# Substitutions in a minibinder designed against an IS200-like transposase domain protein

Target, a transposase IS200-like domain-containing protein from Bacteroidota (the sequence may represent a single domain): MGDAFQIRDQEMPYFLTFQVVGWADVFSRIGYRDFILENLTFCRKEKGLYLFGYVIMTNHIHLVVQQKEGKLSDWVRDFKKFTSKKLLAMIMENPQESRKEWLKMIFSYHANSNKRSGEMQFWTHENHAIELFRPEMIESRMNYIHENPVRAGWVENAEEYLYSSARNYSGLKGLIEVDYW

Starting minibinder, 69 residues: MIPIKEYDRGDVKVKIFYLESDKKYLVFFEYGGKTFSFVLENLEGGRYRLIFDYDPETNDPSAKLIKLE

Here is the predicted structure of the unmutated complex.
């Protein structure tokens, strides 16, 4: 199973999409969204990540990022591996997670690359990486991700959605800090 | 767990499970090497349209299951 888009120039800014297997709406629950934000903050501080923008939708995440040091592809692999492991554990151990049984079935159904009993997969293998080699491409993708909750009908204005960087770019306090290009 | 219904028609595979504790249906739909999952409270007879794509213009992944009249 290959990624339809590749990260070729490891130093360039990229637009990335991480998709939950089966289009499962895991991120409808605040605790899982907050975990993602905590990990993005950690990566900004400790893993050399420039985080220019983000949005956390119910079944996927869009990021506009650049790796300051090292390879962006390594960061993607490490982030997906770490968050997958932790989110799966959080879901299975959360006594208030009413979706636990069918989410387990979805994650188990998609876990085909490791044929062990009880194996689960959280993220699809694709990252849908798009290189942003001009500043107007970055601006266009930032506008796209910030408008995503508006297109979904969740809010009237982008900055009303707490789980995107739209607030940071509108002069409001975002839930986490971002980097500016 | 055993599906209550399944279809295998070339490139399209569908498996349907009933989750008795939740009183809901779990539908797995496979097409083009991708799998989509839907949790439904009711699964009525009739025709359904599955709309799925990674929209190349917006880069939004989407999947919707729409009952047709």
């Amino acid at each position: 199973m290959g990624d339809a888009f590749q990260i070729r120039d490891q130093e360039m800014p990229y637009f990335l999409t991480f998709q939950v297997v089966g289009w499962a709406d895991v991120f409808s629950r605040i605790g899982y969204r907050d975990f993602i934000l905590e990990n993005l903050t950690f990566c900004r501080k400790e893993k050399g990540l420039y985080l220019f923008g983000y949005v956390i939708m119910t079944n996927h995440i869009h990021l506009v990022v650049q790796q300051k040091e090292g390879k962006l592809s390594d960061w993607v692999r490490d982030f997906k591996k770490f968050t997958s492991k932790k989110l799966l554990a959080m879901i299975m151990e959360n006594p208030q997670e009413s979706r636990k049984e069918w989410l387990k079935m979805i994650f188990s159904y998609h876990a085909n690359s490791n044929k062990r009993s009880g194996e689960m997969q959280f993220w699809t293998h694709e990252n849908h990486a798009i290189e942003l080699f001009r500043p107007e491409m970055i601006e266009s993708r930032m506008n796209y991700i910030h408008e995503n909750p508006v297109r979904a009908g969740w809010v009237e204005n982008a900055e009303e959605y707490l789980y995107s960087s739209a607030r940071n770019y509108s002069g409001l306090k975002g839930l986490i800090e971002v980097d500016y290009w | 767990m055993i599906p209550i219904k399944e279809y295998d028609r070339g490139d399209v595979k569908v498996k349907i499970f009933y989750l008795e504790s939740d009183k809901k249906y779990l539908v797995f739909f496979e097409y083009g090497g991708k799998t989509f999952s839907f949790v439904l409270e009711n699964l009525e007879g009739g025709r359904y349209r599955l709309i799925f794509d990674y929209d190349p213009e917006t880069n939004d992944p989407s999947a919707k299951l729409i009952k047709l009249e």

The site on the target comprised a helical surface bearing W102, M105, I106 and Y109, a loop containing G22 and W23, and a largely polar patch formed by H60, H62, Y144 and N148. In the starting model, binder strands 2 to 4 lay against the helix, S37 of binder strand 4 formed a backbone hydrogen bond with target G22, and binder strand 6 reached the polar patch.

All structures and effects described here were predicted computationally, and none was confirmed by experiment. A script chose the substitutions. Each mutant was built on and compared with the reference, the best design up to that point.

## The target helix and the ends of the binder sheet

Mutant 1 combined K15R and I66E. Binder K15, in strand 2, had only grazed target Y109, and I66, in strand 6, had no steady contact. Our model suggested that the pair greatly enhanced recognition of the target, and this mutant became the reference. R15 lay against Y109 and hydrogen-bonded to it, while E66 made no lasting contact. The pose also shifted: binder F17 reached Y109 and binder E57 formed a salt bridge with target R151, although a few other contacts lapsed. Arginine's long reach and flat guanidinium group suit a tyrosine partner, but its contribution could not be separated from that of I66E.

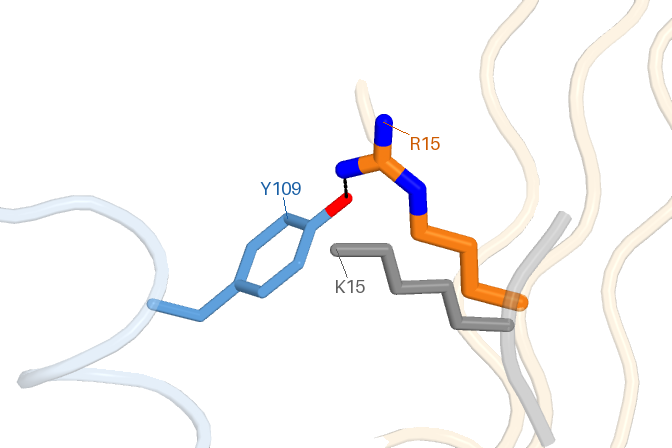
Binder K15R beside target Y109, with the old side chain in gray, the new one in orange and the target residue in blue. These views use one predicted model apiece and draw its polar contacts as dashes; the discussion ignores those that don't recur across predictions.

Mutant 2 carried S21E, D22S, N59G and P61G. Binder S21 had hydrogen-bonded to target E101, and D22 had sat close to that like charge. In strand 6, N59 had hydrogen-bonded to target Q19, W23 and H60, and P61 had rested on W23. In a word, the prediction was "better", and all four substitutions were carried forward. In a shifted pose, the backbone of binder residues 20 to 22 and the S22 side chain hydrogen-bonded to E101. The glycines made only faint contact, binder Y54 met W23, and the E57–R151 salt bridge was lost. Replacing an aspartate with a hydrogen-bond donor plausibly helped the loop cradle E101, although E21 placed another negative charge nearby.

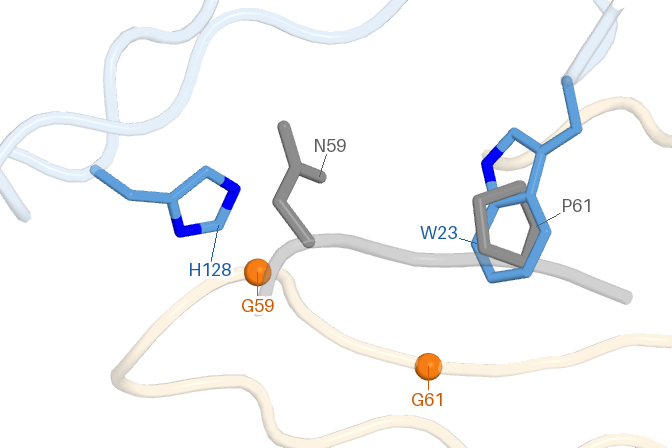
Binder N59G and P61G near target W23 and H128, with the old binder laid onto the new pose.

Mutant 3 paired Y54L with G59H. Binder Y54, in strand 5, had leaned on target W23 and hydrogen-bonded to H128, whereas G59 had brushed target T17, Q19 and H128. The substitutions left a binder predicted to be weaker, and the reference was kept. L54 retained the W23 contact but had no hydroxyl to offer H128. H59 bonded to H128 instead, and binder D60 lost a salt bridge with target R151. A larger residue at position 59 may have disturbed the fit of the neighboring aspartate.

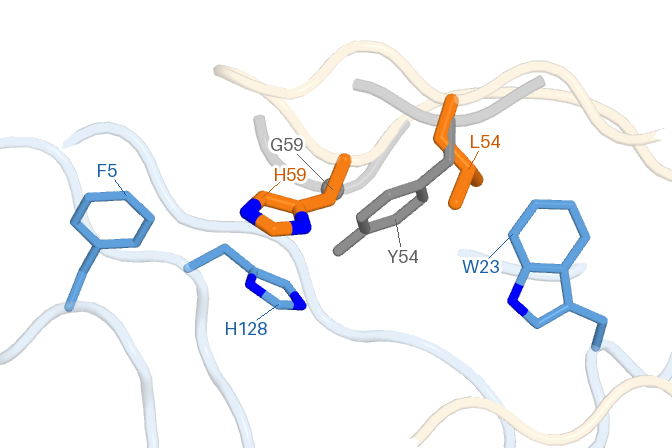
Binder G59H and Y54L with target F5, W23 and H128.

## The region around target E101 and adjoining strands

Mutant 4 introduced L19Q and S62K. Binder L19, in strand 2, had nestled against target E101, W102 and M105, while S62 had skimmed W23. In silico, affinity declined sharply relative to the reference. Q19 hydrogen-bonded to the backbone of E101 but no longer met W102 or M105, and binder residues 20 to 22 lost their backbone bonds to E101. K62 remained peripheral. A polar amide probably suited the nonpolar patch poorly and may have left the following loop unsupported.

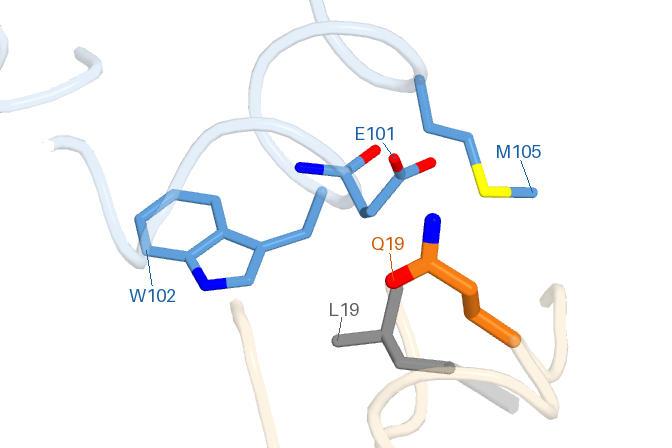
Binder L19Q with target E101, W102 and M105.

Mutant 5 comprised R15Y, L26F, P56A and G59P. In the reference, binder R15 had only lightly touched target Y109, L26 in strand 3 had contacted W102, M105 and I106, the P56 backbone had bonded to H128, and G59 had grazed T17, Q19 and H128. Our model suggested that this set severely hindered recognition. The binder could not be placed reliably, so no new contacts could be assigned. Crowding by phenylalanine at the helix and a backbone restricted by proline at position 59 were both possible causes.

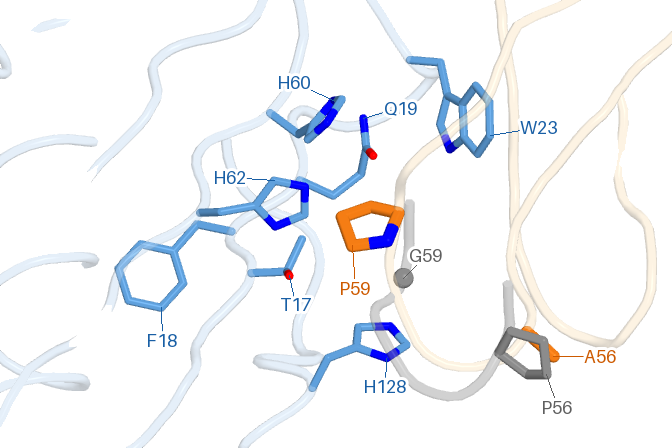
Binder G59P and P56A with target T17, F18, Q19, W23, H60, H62 and H128, the mutant laid onto the earlier design's pose.

Mutant 6 combined L19M and E21V. Binder L19 had contacted target E101, W102 and M105, and E21 had lain against E101 and bonded to it through the backbone despite their like charges. The predicted outcome was, in short, much worse. Yet M19 kept the same partners, V21 kept the backbone bond without the repulsion, and binder F28 gained contact with target H110. The contacts did not explain the result.

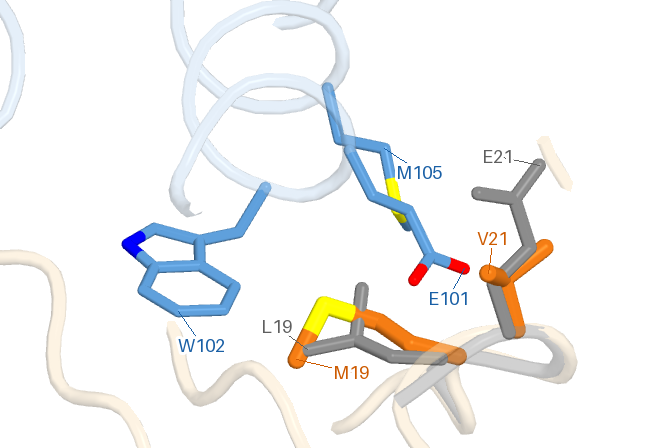
Binder L19M and E21V with target E101, W102 and M105.

Mutant 7 carried L19R, T35D, F36M and E57W. Binder L19 had rested on the target helix, while T35 and F36 in strand 4 had touched target H110 and W23, respectively. Binder E57 had by then paired with target R141. These changes left a binder expected to be far weaker, with no dependable bound arrangement. They put a charge on the nonpolar patch, removed an aromatic partner of W23 and eliminated a salt bridge, any of which could have contributed.

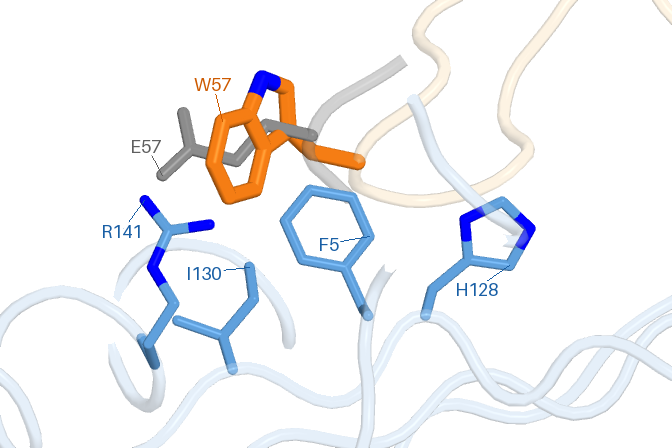
Binder E57W with target F5, H128, I130 and R141.

Mutant 8 paired E20S with K34G. Binder E20 had bonded to target E101 through its backbone, and K34, in strand 4, had no steady partner. Computed affinity fell far below that of the reference. S20 preserved the backbone bond and G34 made no lasting contact, so the interface offered no explanation. Glycine often destabilizes strands, and an effect on the binder's own fold was conceivable.

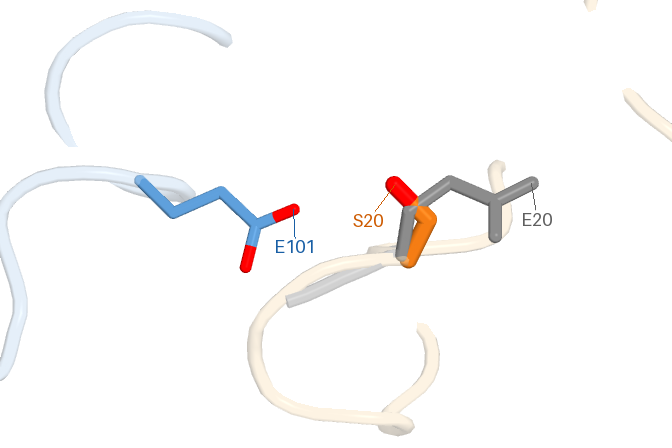
Binder E20S beside target E101.

Mutant 9 comprised F17S, L19I, S37A and D55E. Binder F17 had covered target M105 and Y109, and L19 had met E101, W102 and M105. S37 had touched target G22 and I106 and bonded to the G22 backbone through both main chain and side chain, while D55 had grazed Y144. Our model suggested that recognition was strongly impaired. S17 scarcely reached M105, I19 lost E101, and the backbone bonds from binder residues 20 to 22 disappeared. A37 kept its main-chain bond but lacked the hydroxyl, and E55 had no steady contact. Reduced nonpolar coverage and the lost hydrogen bonds probably both mattered.

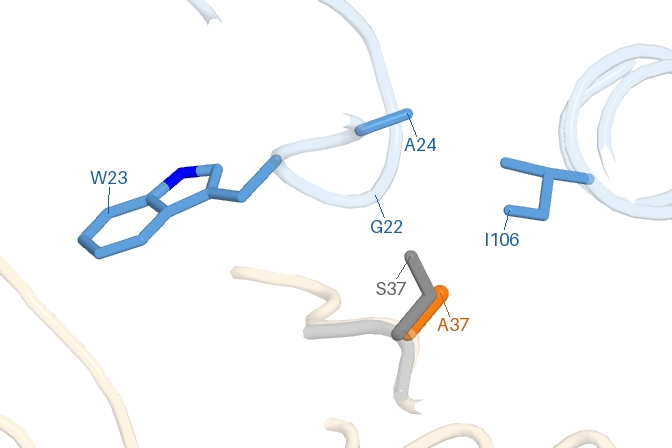
Binder S37A with target G22, W23, A24 and I106.

## The polar patch, target W23 and the periphery

Mutant 10 introduced D55P and G59N, the latter restoring the starting residue. Binder D55 had been in slight contact with target Y144, and G59 with T17, Q19 and H128. The prediction, in a word, was "worse". P55 had no steady partner, while N59 made a backbone bond to target H60 and touched H62. The binder E57 backbone gained a bond to Y144, but Y54 lost both W23 and H128, and T58 lost target F15. Either substitution could have reshaped this segment at the expense of the tyrosine's contacts.

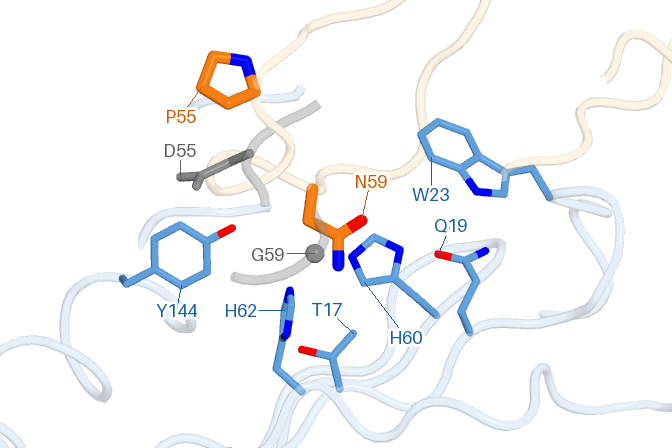
Binder G59N and D55P with target T17, Q19, W23, H60, H62 and Y144, the old binder laid onto the new pose.

Mutant 11 carried E21F, F28W, D53N and G59P. Binder E21 had engaged target E101, F28 in strand 3 had lain against I106 and Y109, and D53 and G59 had made only glancing contacts, with W23 and with T17, Q19 and H128, respectively. The set left a binder predicted to be much weaker, and its position on the target was unresolved. Mutant 5 had also contained G59P, which cast suspicion on the proline, although a bulkier ring at position 28 could equally have crowded the helix.

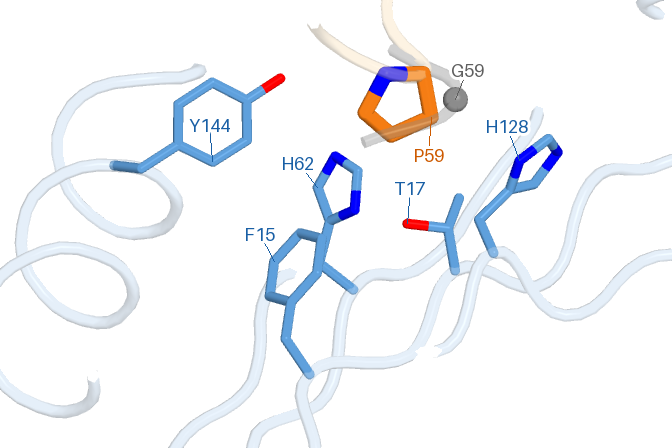
Binder G59P with target F15, T17, H62, H128 and Y144.

Mutant 12 paired K34N in strand 4 with K67E in strand 6. Neither binder lysine had a steady contact with the target. In silico, affinity improved over the reference, which this mutant replaced. N34 lay against target W23 and hydrogen-bonded to it, binder D60 gained a bond to target H62, and E67 made no lasting contact. A short amide seemed well suited to the edge of the tryptophan, though the charge change at position 67 may also have contributed.

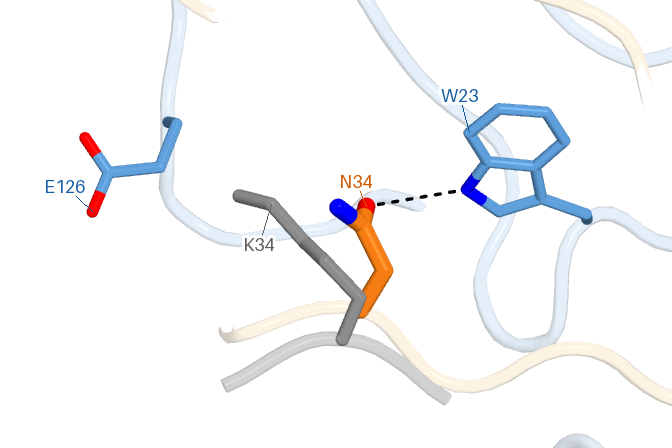
Binder K34N with target W23 and E126.

Mutant 13 comprised E20D, L26A, V39A and D60P. The binder E20 backbone had bonded to target E101, L26 had contacted W102, M105 and I106, and V39 had touched W102. Binder D60 had hydrogen-bonded to target H60, H62, Y144 and N148 and formed a salt bridge with R151. Our model suggested that the combination greatly hindered recognition. D20 and A39 kept their partners, but A26 hardly reached the helix, and P60 lay against target T17, Q19, W23 and H128 with none of the aspartate's bonds. Binder S37 and Y54 also lost hydrogen bonds. Added helix contacts from binder R15 and F28 apparently could not offset the missing polar network and thinner packing.

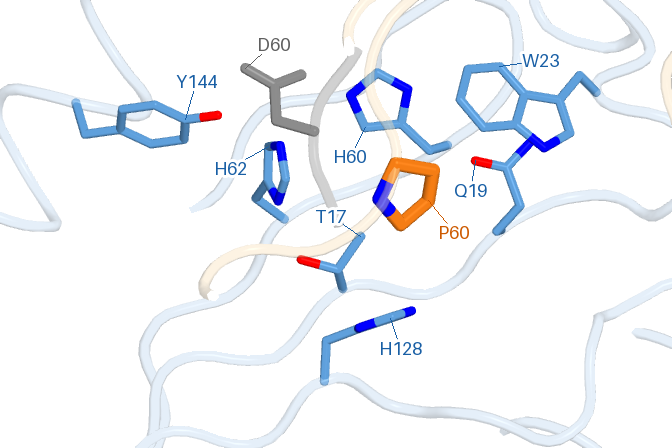
Binder D60P with target T17, Q19, W23, H60, H62, H128 and Y144.

Mutant 14 combined K13T in strand 2 and Y48F in strand 5, where neither binder residue had a steady target contact. In a word, the predicted effect was neutral, and the reference was retained. The new residues also stayed clear of the target, which probably explained the tolerance. Binder R15 regained its bond to target Y109, while E57 lost contact with I130.

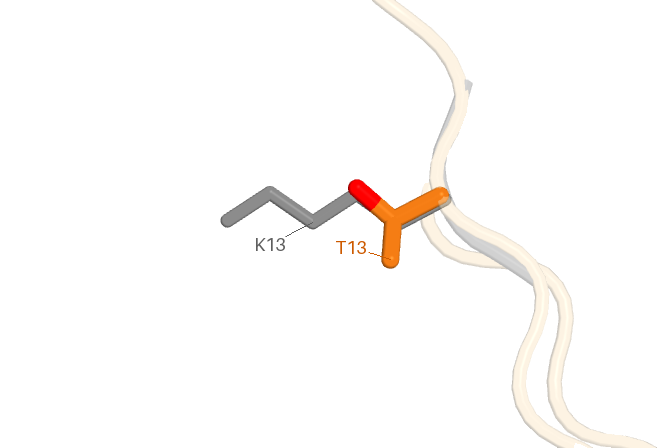
Binder K13T, with no target residue close enough to be drawn.

Mutant 15 carried M1E, L19N, E21M and D60A. Binder M1 had touched target M105, S108 and Y109, L19 had met E101, W102 and M105, E21 had engaged E101, and D60 had occupied the polar patch. These substitutions left a binder predicted to be far weaker, for which no trustworthy placement emerged. Polar residues at the helix and loss of the carboxylate probably undermined both ends of the interface.

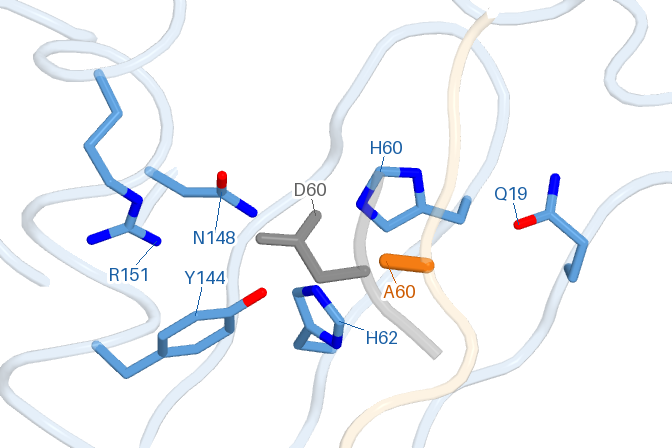
Binder D60A with target Q19, H60, H62, Y144, N148 and R151.

## The resulting design and the target's preferences

The best design overall was mutant 12, which had a confidently modelled interface and was predicted to bind far better than the starting design. It carried K15R, S21E, D22S, K34N, N59G, P61G, I66E and K67E.

Final sequence: MIPIKEYDRGDVKVRIFYLEESKKYLVFFEYGGNTFSFVLENLEGGRYRLIFDYDPETGDGSAKLEELE

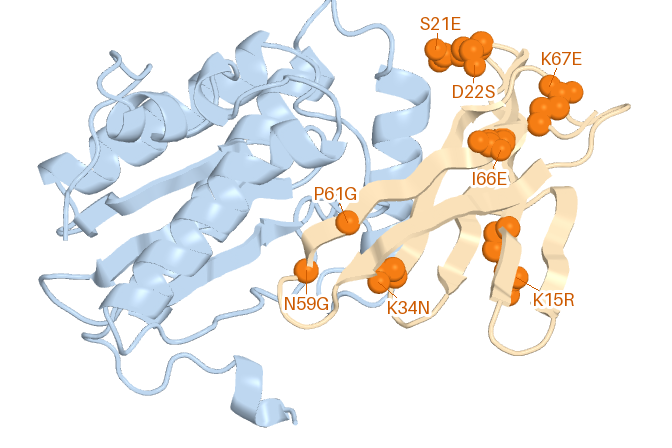
The whole final complex, with the target in pale blue, the binder in pale orange and side chains differing from the start as orange spheres.

Because no substitution was tested alone, preferences at individual positions remained inferences. At the target helix, the predictions favored nonpolar coverage of W102, M105, I106 and Y109 by binder M1, F17, L19, L26, F28 and V39. Every mutant that replaced L19, even with methionine or isoleucine, fared much worse. Beside the helix, they favored the binder loop E20–E21–S22, which offered backbone bonds and a hydroxyl to target E101.

At the target's G22–W23 loop, the favored features were a serine at binder position 37, aromatic residues at 36 and 54, and probably a small amide at 34, with the Y54 hydroxyl also reaching target H128. The polar patch appeared to want a carboxylate at binder position 60 for target H60, H62, Y144, N148 and R151, supported by binder T58 at Y144 and E57 at R141, and flanked by glycines at 59 and 61. The predictions argued against polar or undersized residues in the patch facing the helix, larger rings at binder positions 26 and 28, proline or other larger residues at 59, and removal of the D60 carboxylate.